Target, a lipoprotein from Betaproteobacteria: MRFFCLYILLCISCQSLAEDALPKDVSSYLELRESCDHWRGEYGYDEERQADINWSICQSCSGTDAKLKKLKHKYKNQEKILTKLNELESEIEPKDKSAARQFCKKTRKPEWYK

Starting minibinder, 63 residues: MDPHFKKMAKELKEMVESGESSLKEIAAYAWFIGVQFGPRDSPEGKILEKILNEAKEKAEANQ

Backbone model:
């Protein structure tokens, strides 16, 4: 009863101090990047599937390299966050940033997404 | 090398050779292929860059 309860509380507090929470902009980016990584690994075996892939890649992959670079710069002095961001492959888009806009201008949301 | 990449890269080369696609259209499809098949410094990324450079050279020669 004496120090045993105190020892348990200190262990719980130490676990709470082990921060796993990420800033909202980082967690939102990681969620979007996970979607990008999923869809960029998919192949269109029919026209409906190809439309899903094209639209989803535009929603989740377009501009991803620039977003990652901005976050790495913003969090350059926060080692845990920077380490998490560095786990991702960088520069997965071709260099021509206008090419993403050109492709995605022609991409329409599939009708079945409603 | 992934057979899906080989097919898509062949399609991109055909767009360049046909002359029916604008440089912007070729770059747009190359962006899509590049996103699917890996980072710019990958073997696939280098092939795509070569095809894009050929398209740029052809466009300049036809001015």
């Amino acid at each position: 009863m004496r120090f045993f309860c105190l020892y348990i509380l200190l262990c719980i507090s130490c676990q709470s101090l082990a921060e796993d929470a990420l800033p909202k902009d980082v967690s939102s980016y990681l969620e979007l990047r996970e979607s990008c990584d999923h869809w960029r690994g998919e192949y269109g075996y029919d026209e409906e599937r190809q439309a899903d892939i094209n639209w989803s890649i535009c929603q989740s992959c377009s501009g991803t390299d620039a977003k990652l670079k901005k976050l790495k710069h913003k969090y350059k002095n926060q080692e845990k966050i920077l380490t998490k961001l560095n786990e991702l492959e960088s520069e997965i888009e071709p260099k021509d940033k206008s090419a993403a806009r050109q492709f995605c201008k022609k991409t329409r949301k599939p009708e079945w997404y409603k | 090398m992934d057979p899906h990449f080989k097919k898509m890269a062949k399609e991109l080369k055909e767009m360049v050779e046909s002359g029916e696609s604008s440089l912007k259209e070729i770059a747009a499809y190359a962006w899509f292929i590049g996103v699917q098949f890996g980072p710019r410094d990958s073997p696939e990324g280098k092939i795509l860059e070569k095809i894009l450079n050929e398209a740029k050279e052809k466009a300049e020669a036809n001015q």

The site combined a largely hydrophobic patch, formed by target I57, P94, A99, A100 and F103, with polar borders: target R40, E42 and Y43 in one stretch, and a charged loop from E89 to D96 in another. The starting binder met it mainly through helix 2, with W31 on the patch and A28, F32, V35 and Q36 nearby. All structures and binding changes here were predicted by computation, and none was measured.

The first mutant, K24R in binder helix 2, was a far poorer predicted binder than the start. The lysine had rested against target Q102, and with arginine the binder could not be placed reliably. The charge was unchanged, so the bulkier tip may have been at fault, but that contact hardly explained so large an effect.

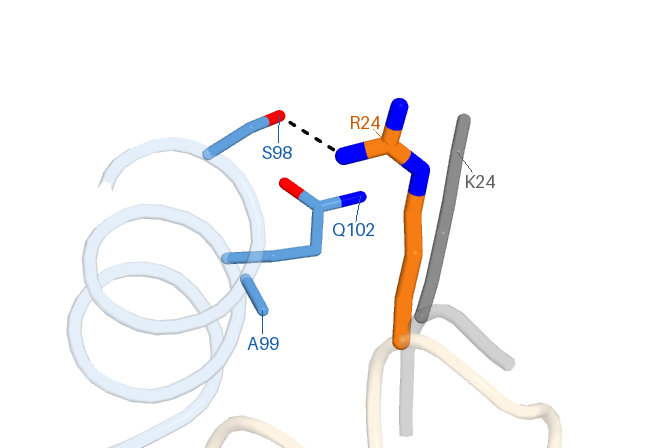
Binder K24R near target S98, A99 and Q102, with the old side chain gray, the new one orange and target residues blue. The close-ups each come from a single predicted structure, whose polar contacts are dashed; the text goes by what most predictions agree on, which may be fewer bonds.

With D2W and W31V together, predicted affinity fell sharply. Binder D2, in the N-terminal loop, had hydrogen-bonded to target Y43, while W31 had covered the hydrophobic patch and hydrogen-bonded to target E93. No dependable complex emerged. Valine has neither the breadth of an indole nor its NH donor, making W31V the likelier cause, although the mutations were not tested separately.

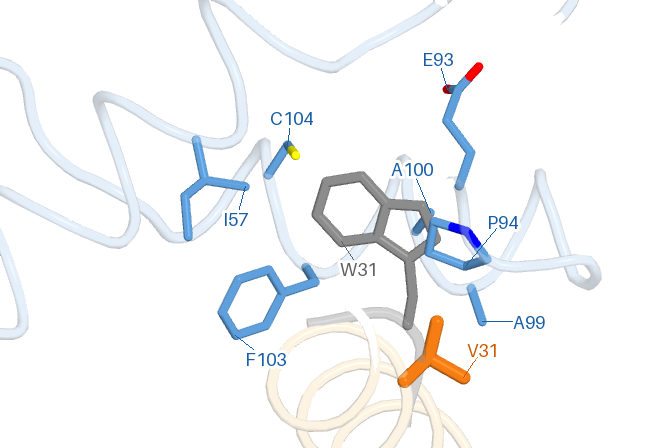
Binder W31V among target I57, E93, P94, A99, A100, F103 and C104.

E25M, in helix 2, was strongly disfavored by the calculation. The glutamate had formed a salt bridge with target K106, which neutral methionine could not keep. The mutant had no well-defined binding mode, suggesting that the charge pair helped position the starting design.

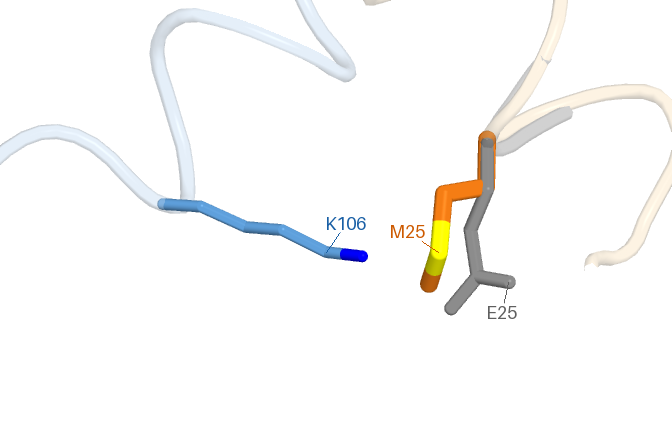
Binder E25M and target K106, with the mutant overlaid on the earlier pose.

The double mutant A28V and F37M was far inferior by the score. Both positions lay in helix 2, A28 against target Q102 and F103, and F37 against target Y43. The binder's placement became uncertain. A branched valine may have crowded the helix, or the aromatic contact may have been missed.

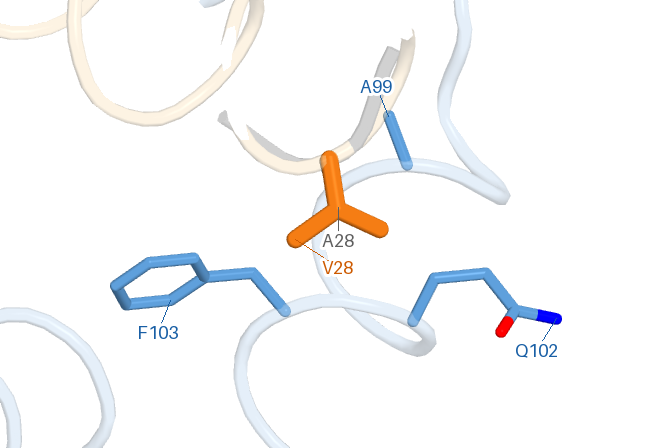
Binder A28V, overlaid on the earlier pose, beside target A99, Q102 and F103.

A27Y, also in helix 2, lowered predicted affinity greatly. The alanine had only grazed target D96 and A99, whereas the tyrosine lay against D96. Binder R40 also lost its close approach to the like-charged target K95. Neither change looked harmful, so the contacts did not account for the result. The start remained the running best.

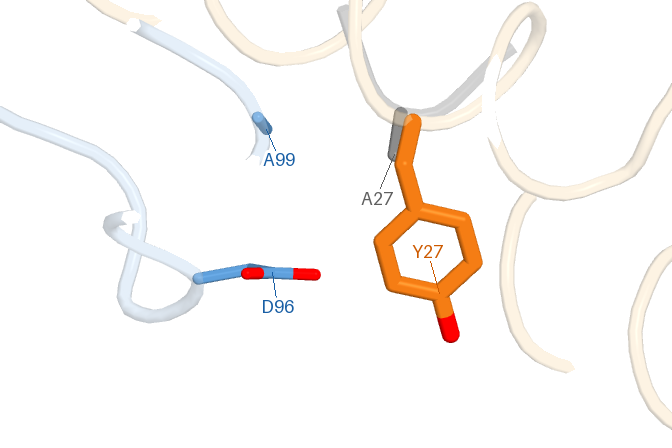
Binder A27Y with target D96 and A99.

With Q36K, near the end of helix 2, predicted affinity rose. Lysine kept the glutamine's hydrogen bonds to the backbone of target R40 and E42, and exchanged contact with target I57 for Y43. Its ammonium group plausibly suited backbone carbonyls better than a neutral amide did. Elsewhere, the binder's own R40 gained a salt bridge to target D65, which may also have helped. Q36K was carried forward in the new running best.

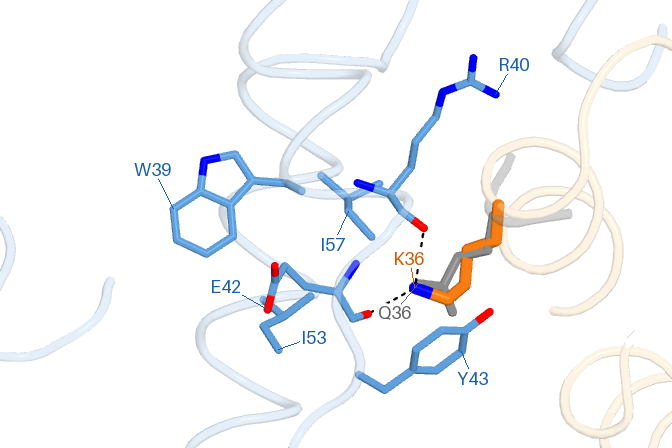
Binder Q36K with target W39, R40, E42, Y43, I53 and I57.

On that background, A28L gave a much poorer predicted binder. Alanine had fitted against target Q102 and F103, but leucine left no credible arrangement of the two proteins. A hydrophobic neighbor does not guarantee room for a larger hydrophobic residue, and helix 2 probably ran too close to the target here.

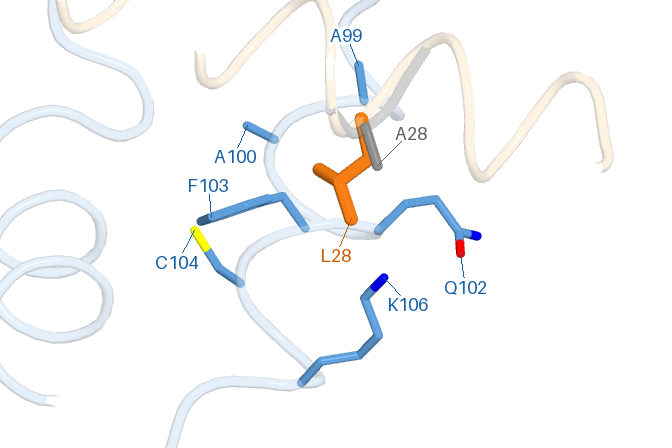
Binder A28L, overlaid on the earlier pose, with target A99, A100, Q102, F103, C104 and K106.

W31K combined with K36Y was heavily disfavored by the calculation, and the complex was no longer well defined. The first mutation put a charge where the indole had covered the hydrophobic patch. The second put a rigid ring where lysine had reached the backbone of target R40 and E42. Either could have been responsible.

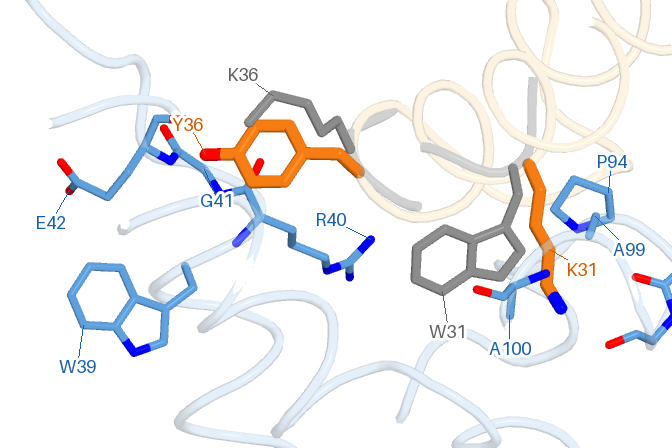
Binder W31K and K36Y, overlaid on the earlier pose, with target residues including R40, E42, P94, A99 and A100.

A28R sent predicted affinity steeply down. The alanine's fit against target Q102 and F103 again gave way to an unreliable placement. Since both a hydrophobic and a charged replacement had fared badly on their own, size was the simplest explanation, and the earlier double mutant containing A28V was consistent with it.

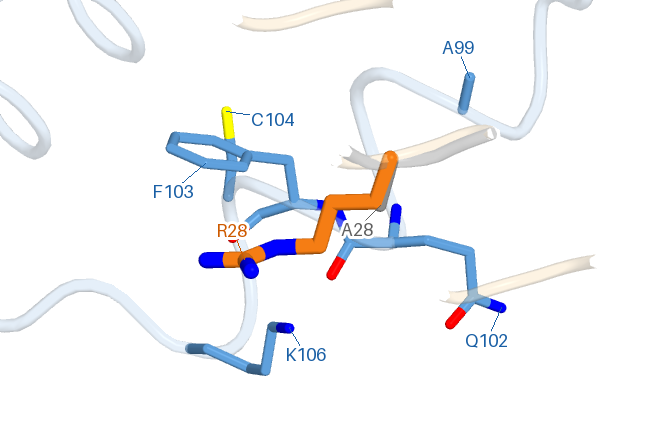
Binder A28R, overlaid on the earlier pose, near target A99, Q102, F103, C104 and K106.

V35Y, in helix 2, was far inferior to the running best by the score. Valine had nestled among target R40, C61 and E93 while its backbone hydrogen-bonded to that arginine. Tyrosine yielded no trustworthy complex, perhaps because the ring could not fit without pushing the helix away.

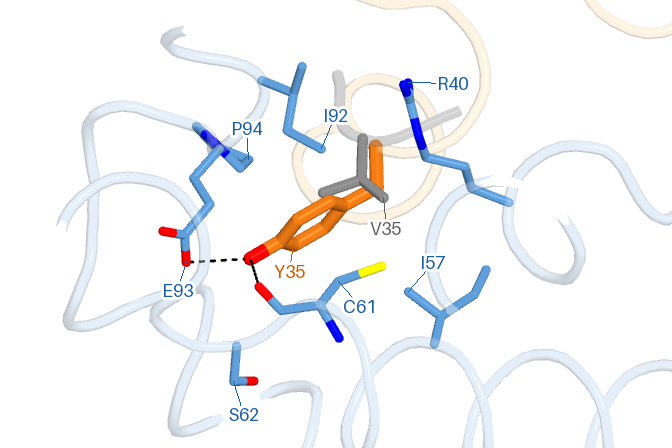
Binder V35Y among target R40, I57, C61, S62, I92, E93 and P94.

Pairing M8I with R40L caused a large fall in predicted affinity. Binder M8, in helix 1, had only brushed target Y43. Binder R40, in the loop after helix 2, had formed salt bridges with target D65 and E91, hydrogen-bonded to the backbone of E91 and E93, and lain along P94 and K95. The mutant could not be positioned with any certainty. Leucine cannot replace arginine's polar side-chain interactions, so R40L was the stronger suspect, though it was not isolated.

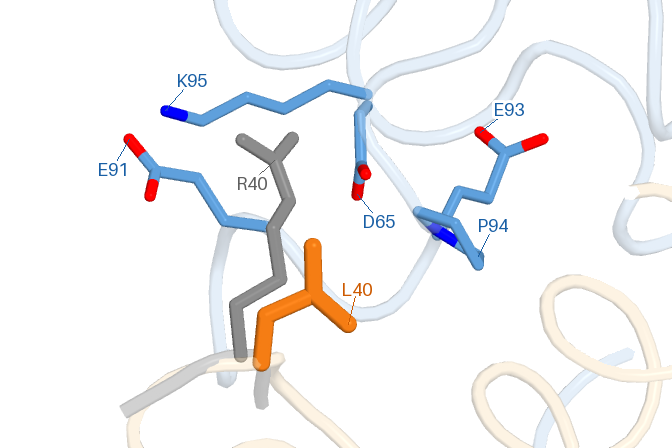
Binder R40L, overlaid on the earlier pose, with target D65, E91, E93, P94 and K95.

The charge reversal K24E was disfavored by the calculation. Lysine had made only glancing contact with target Q102 in the running best, and glutamate sat more fully against it. The contacts offered no clear reason for the decline, and the mutant was set aside.

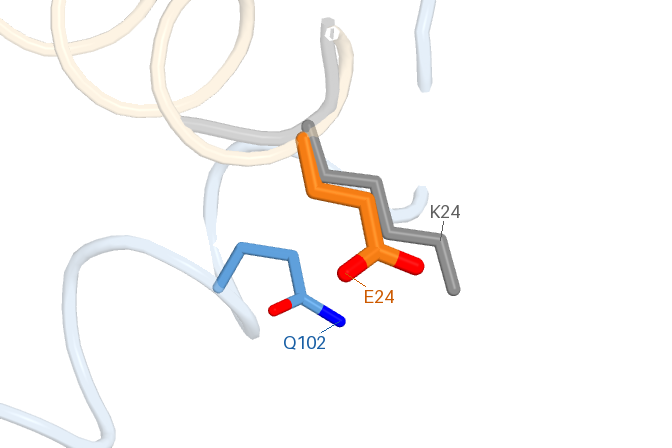
Binder K24E beside target Q102.

G34A, in helix 2, produced a better predicted binder. Glycine had scarcely reached target I92, whereas the new methyl group met target P94. Binder W31 also gained contact with target C58, although binder R40 lost its salt bridge to target D65. Alanine probably filled a small gap beside the proline ring, and its greater helix propensity may have steadied the segment. G34A joined Q36K in the running best.

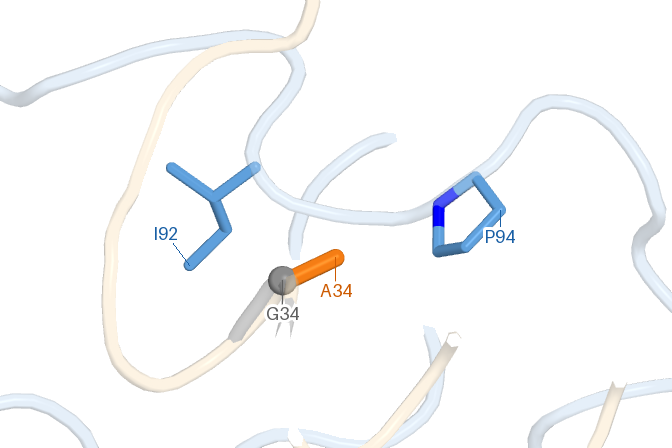
Binder G34A with target I92 and P94.

K24E was then combined with N53D, and the pair was superior by the score. Binder position 24 touched target Q102 before and after, while position 53, in helix 3, had no lasting target contact in either form. The differences lay elsewhere: binder A27 met target A99, binder R40 regained target D65, and binder E49 hydrogen-bonded to the backbone of target K95. Meanwhile, binder W31 lost target C58 and C104, and binder F32 lost target N54.

This suggested a small shift in how the binder sat. K24E alone had been unfavorable, but that was before G34A, and N53D was never tried alone, so neither could be given the credit. Both were carried forward.

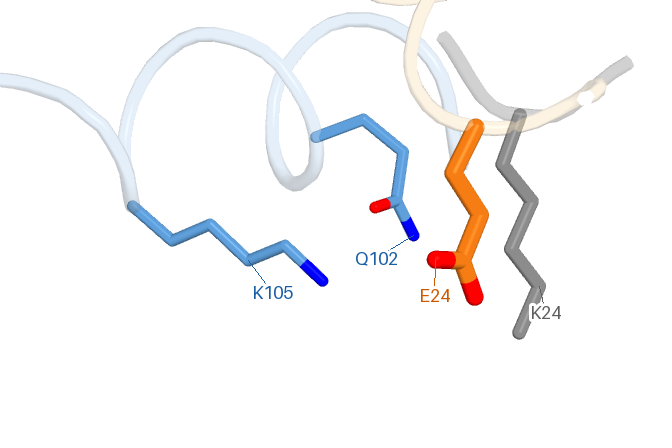
Binder K24E with target Q102 and K105.

Predicted affinity fell with P39S, in the loop after helix 2. Proline had skimmed target E89 to I92, while serine contacted E89 and made a backbone hydrogen bond to it. However, binder D41 came close to the like-charged target E91, binder L52 lost target P94, and binder K56 lost its salt bridge and packing with target D96. The rigid proline may have held the loop in a shape that kept helix 3 engaged, and it was retained.

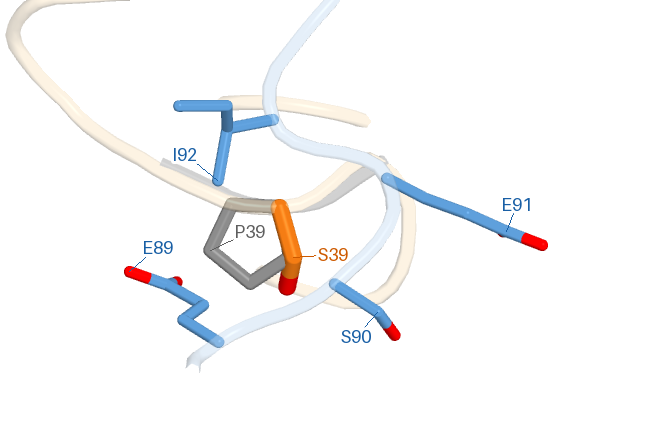
Binder P39S alongside target E89, S90, E91 and I92.

L52F, in helix 3, made a poorer predicted binder. Leucine had rested on target P94, but phenylalanine lay against target D96, where binder K56 lost its packing. Binder E49 traded its backbone-directed hydrogen bond and packing with target K95 for a salt bridge, and binder P39 gained contact with target E89. The larger ring seemed to disturb the fit along the target loop more than the new contacts could repay.

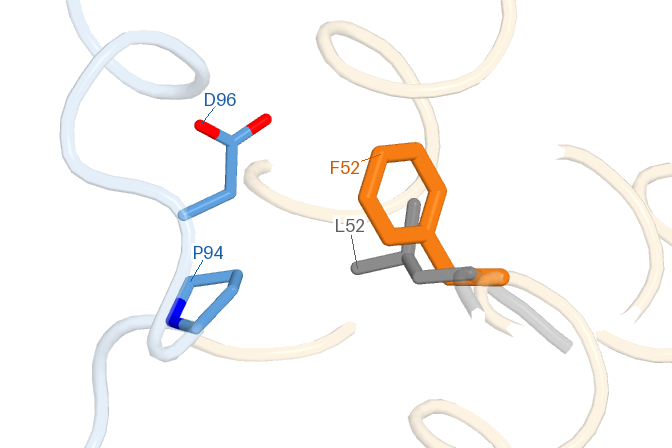
Binder L52F with target P94 and D96.

The overall best design carried K24E, G34A, Q36K and N53D. It was a far better predicted binder than the start, and its interface was modelled with confidence.

Final sequence: MDPHFKKMAKELKEMVESGESSLEEIAAYAWFIAVKFGPRDSPEGKILEKILDEAKEKAEANQ

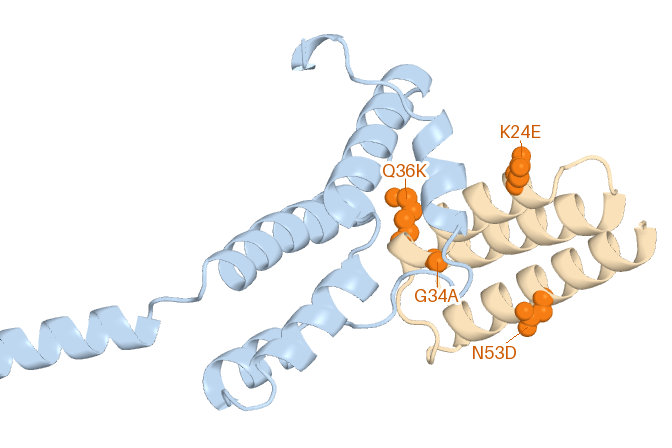
The whole final complex, with the target pale blue, the binder pale orange and the side chains that differ from the start as orange spheres.

Taken together, the predictions favored a binder whose helix 2 laid aromatic side chains on the hydrophobic patch: W31, with its hydrogen bond to target E93, and F32 against target I57 and F103. Support for both came mainly from contacts, since W31 was changed only in double mutants and F32 not at all. Around them, small residues were preferred, with alanine at binder 27, 28 and 34 and valine at 35.

At the polar borders, the predictions favored lysine at binder 36 for the backbone of target R40 and E42, and keeping arginine at binder 40 for target D65 and E91. Proline at binder 39 and leucine at 52 appeared to keep helix 3 against the target loop, where binder E49 and K56 met target K95 and D96. Glutamate was preferred to methionine at binder 25, while E24 and D53 were supported only as a pair. The changes to avoid were added bulk at binder 27, 28, 35 or 52, arginine at 24, serine at 39 and, most likely, the loss of binder W31 or R40.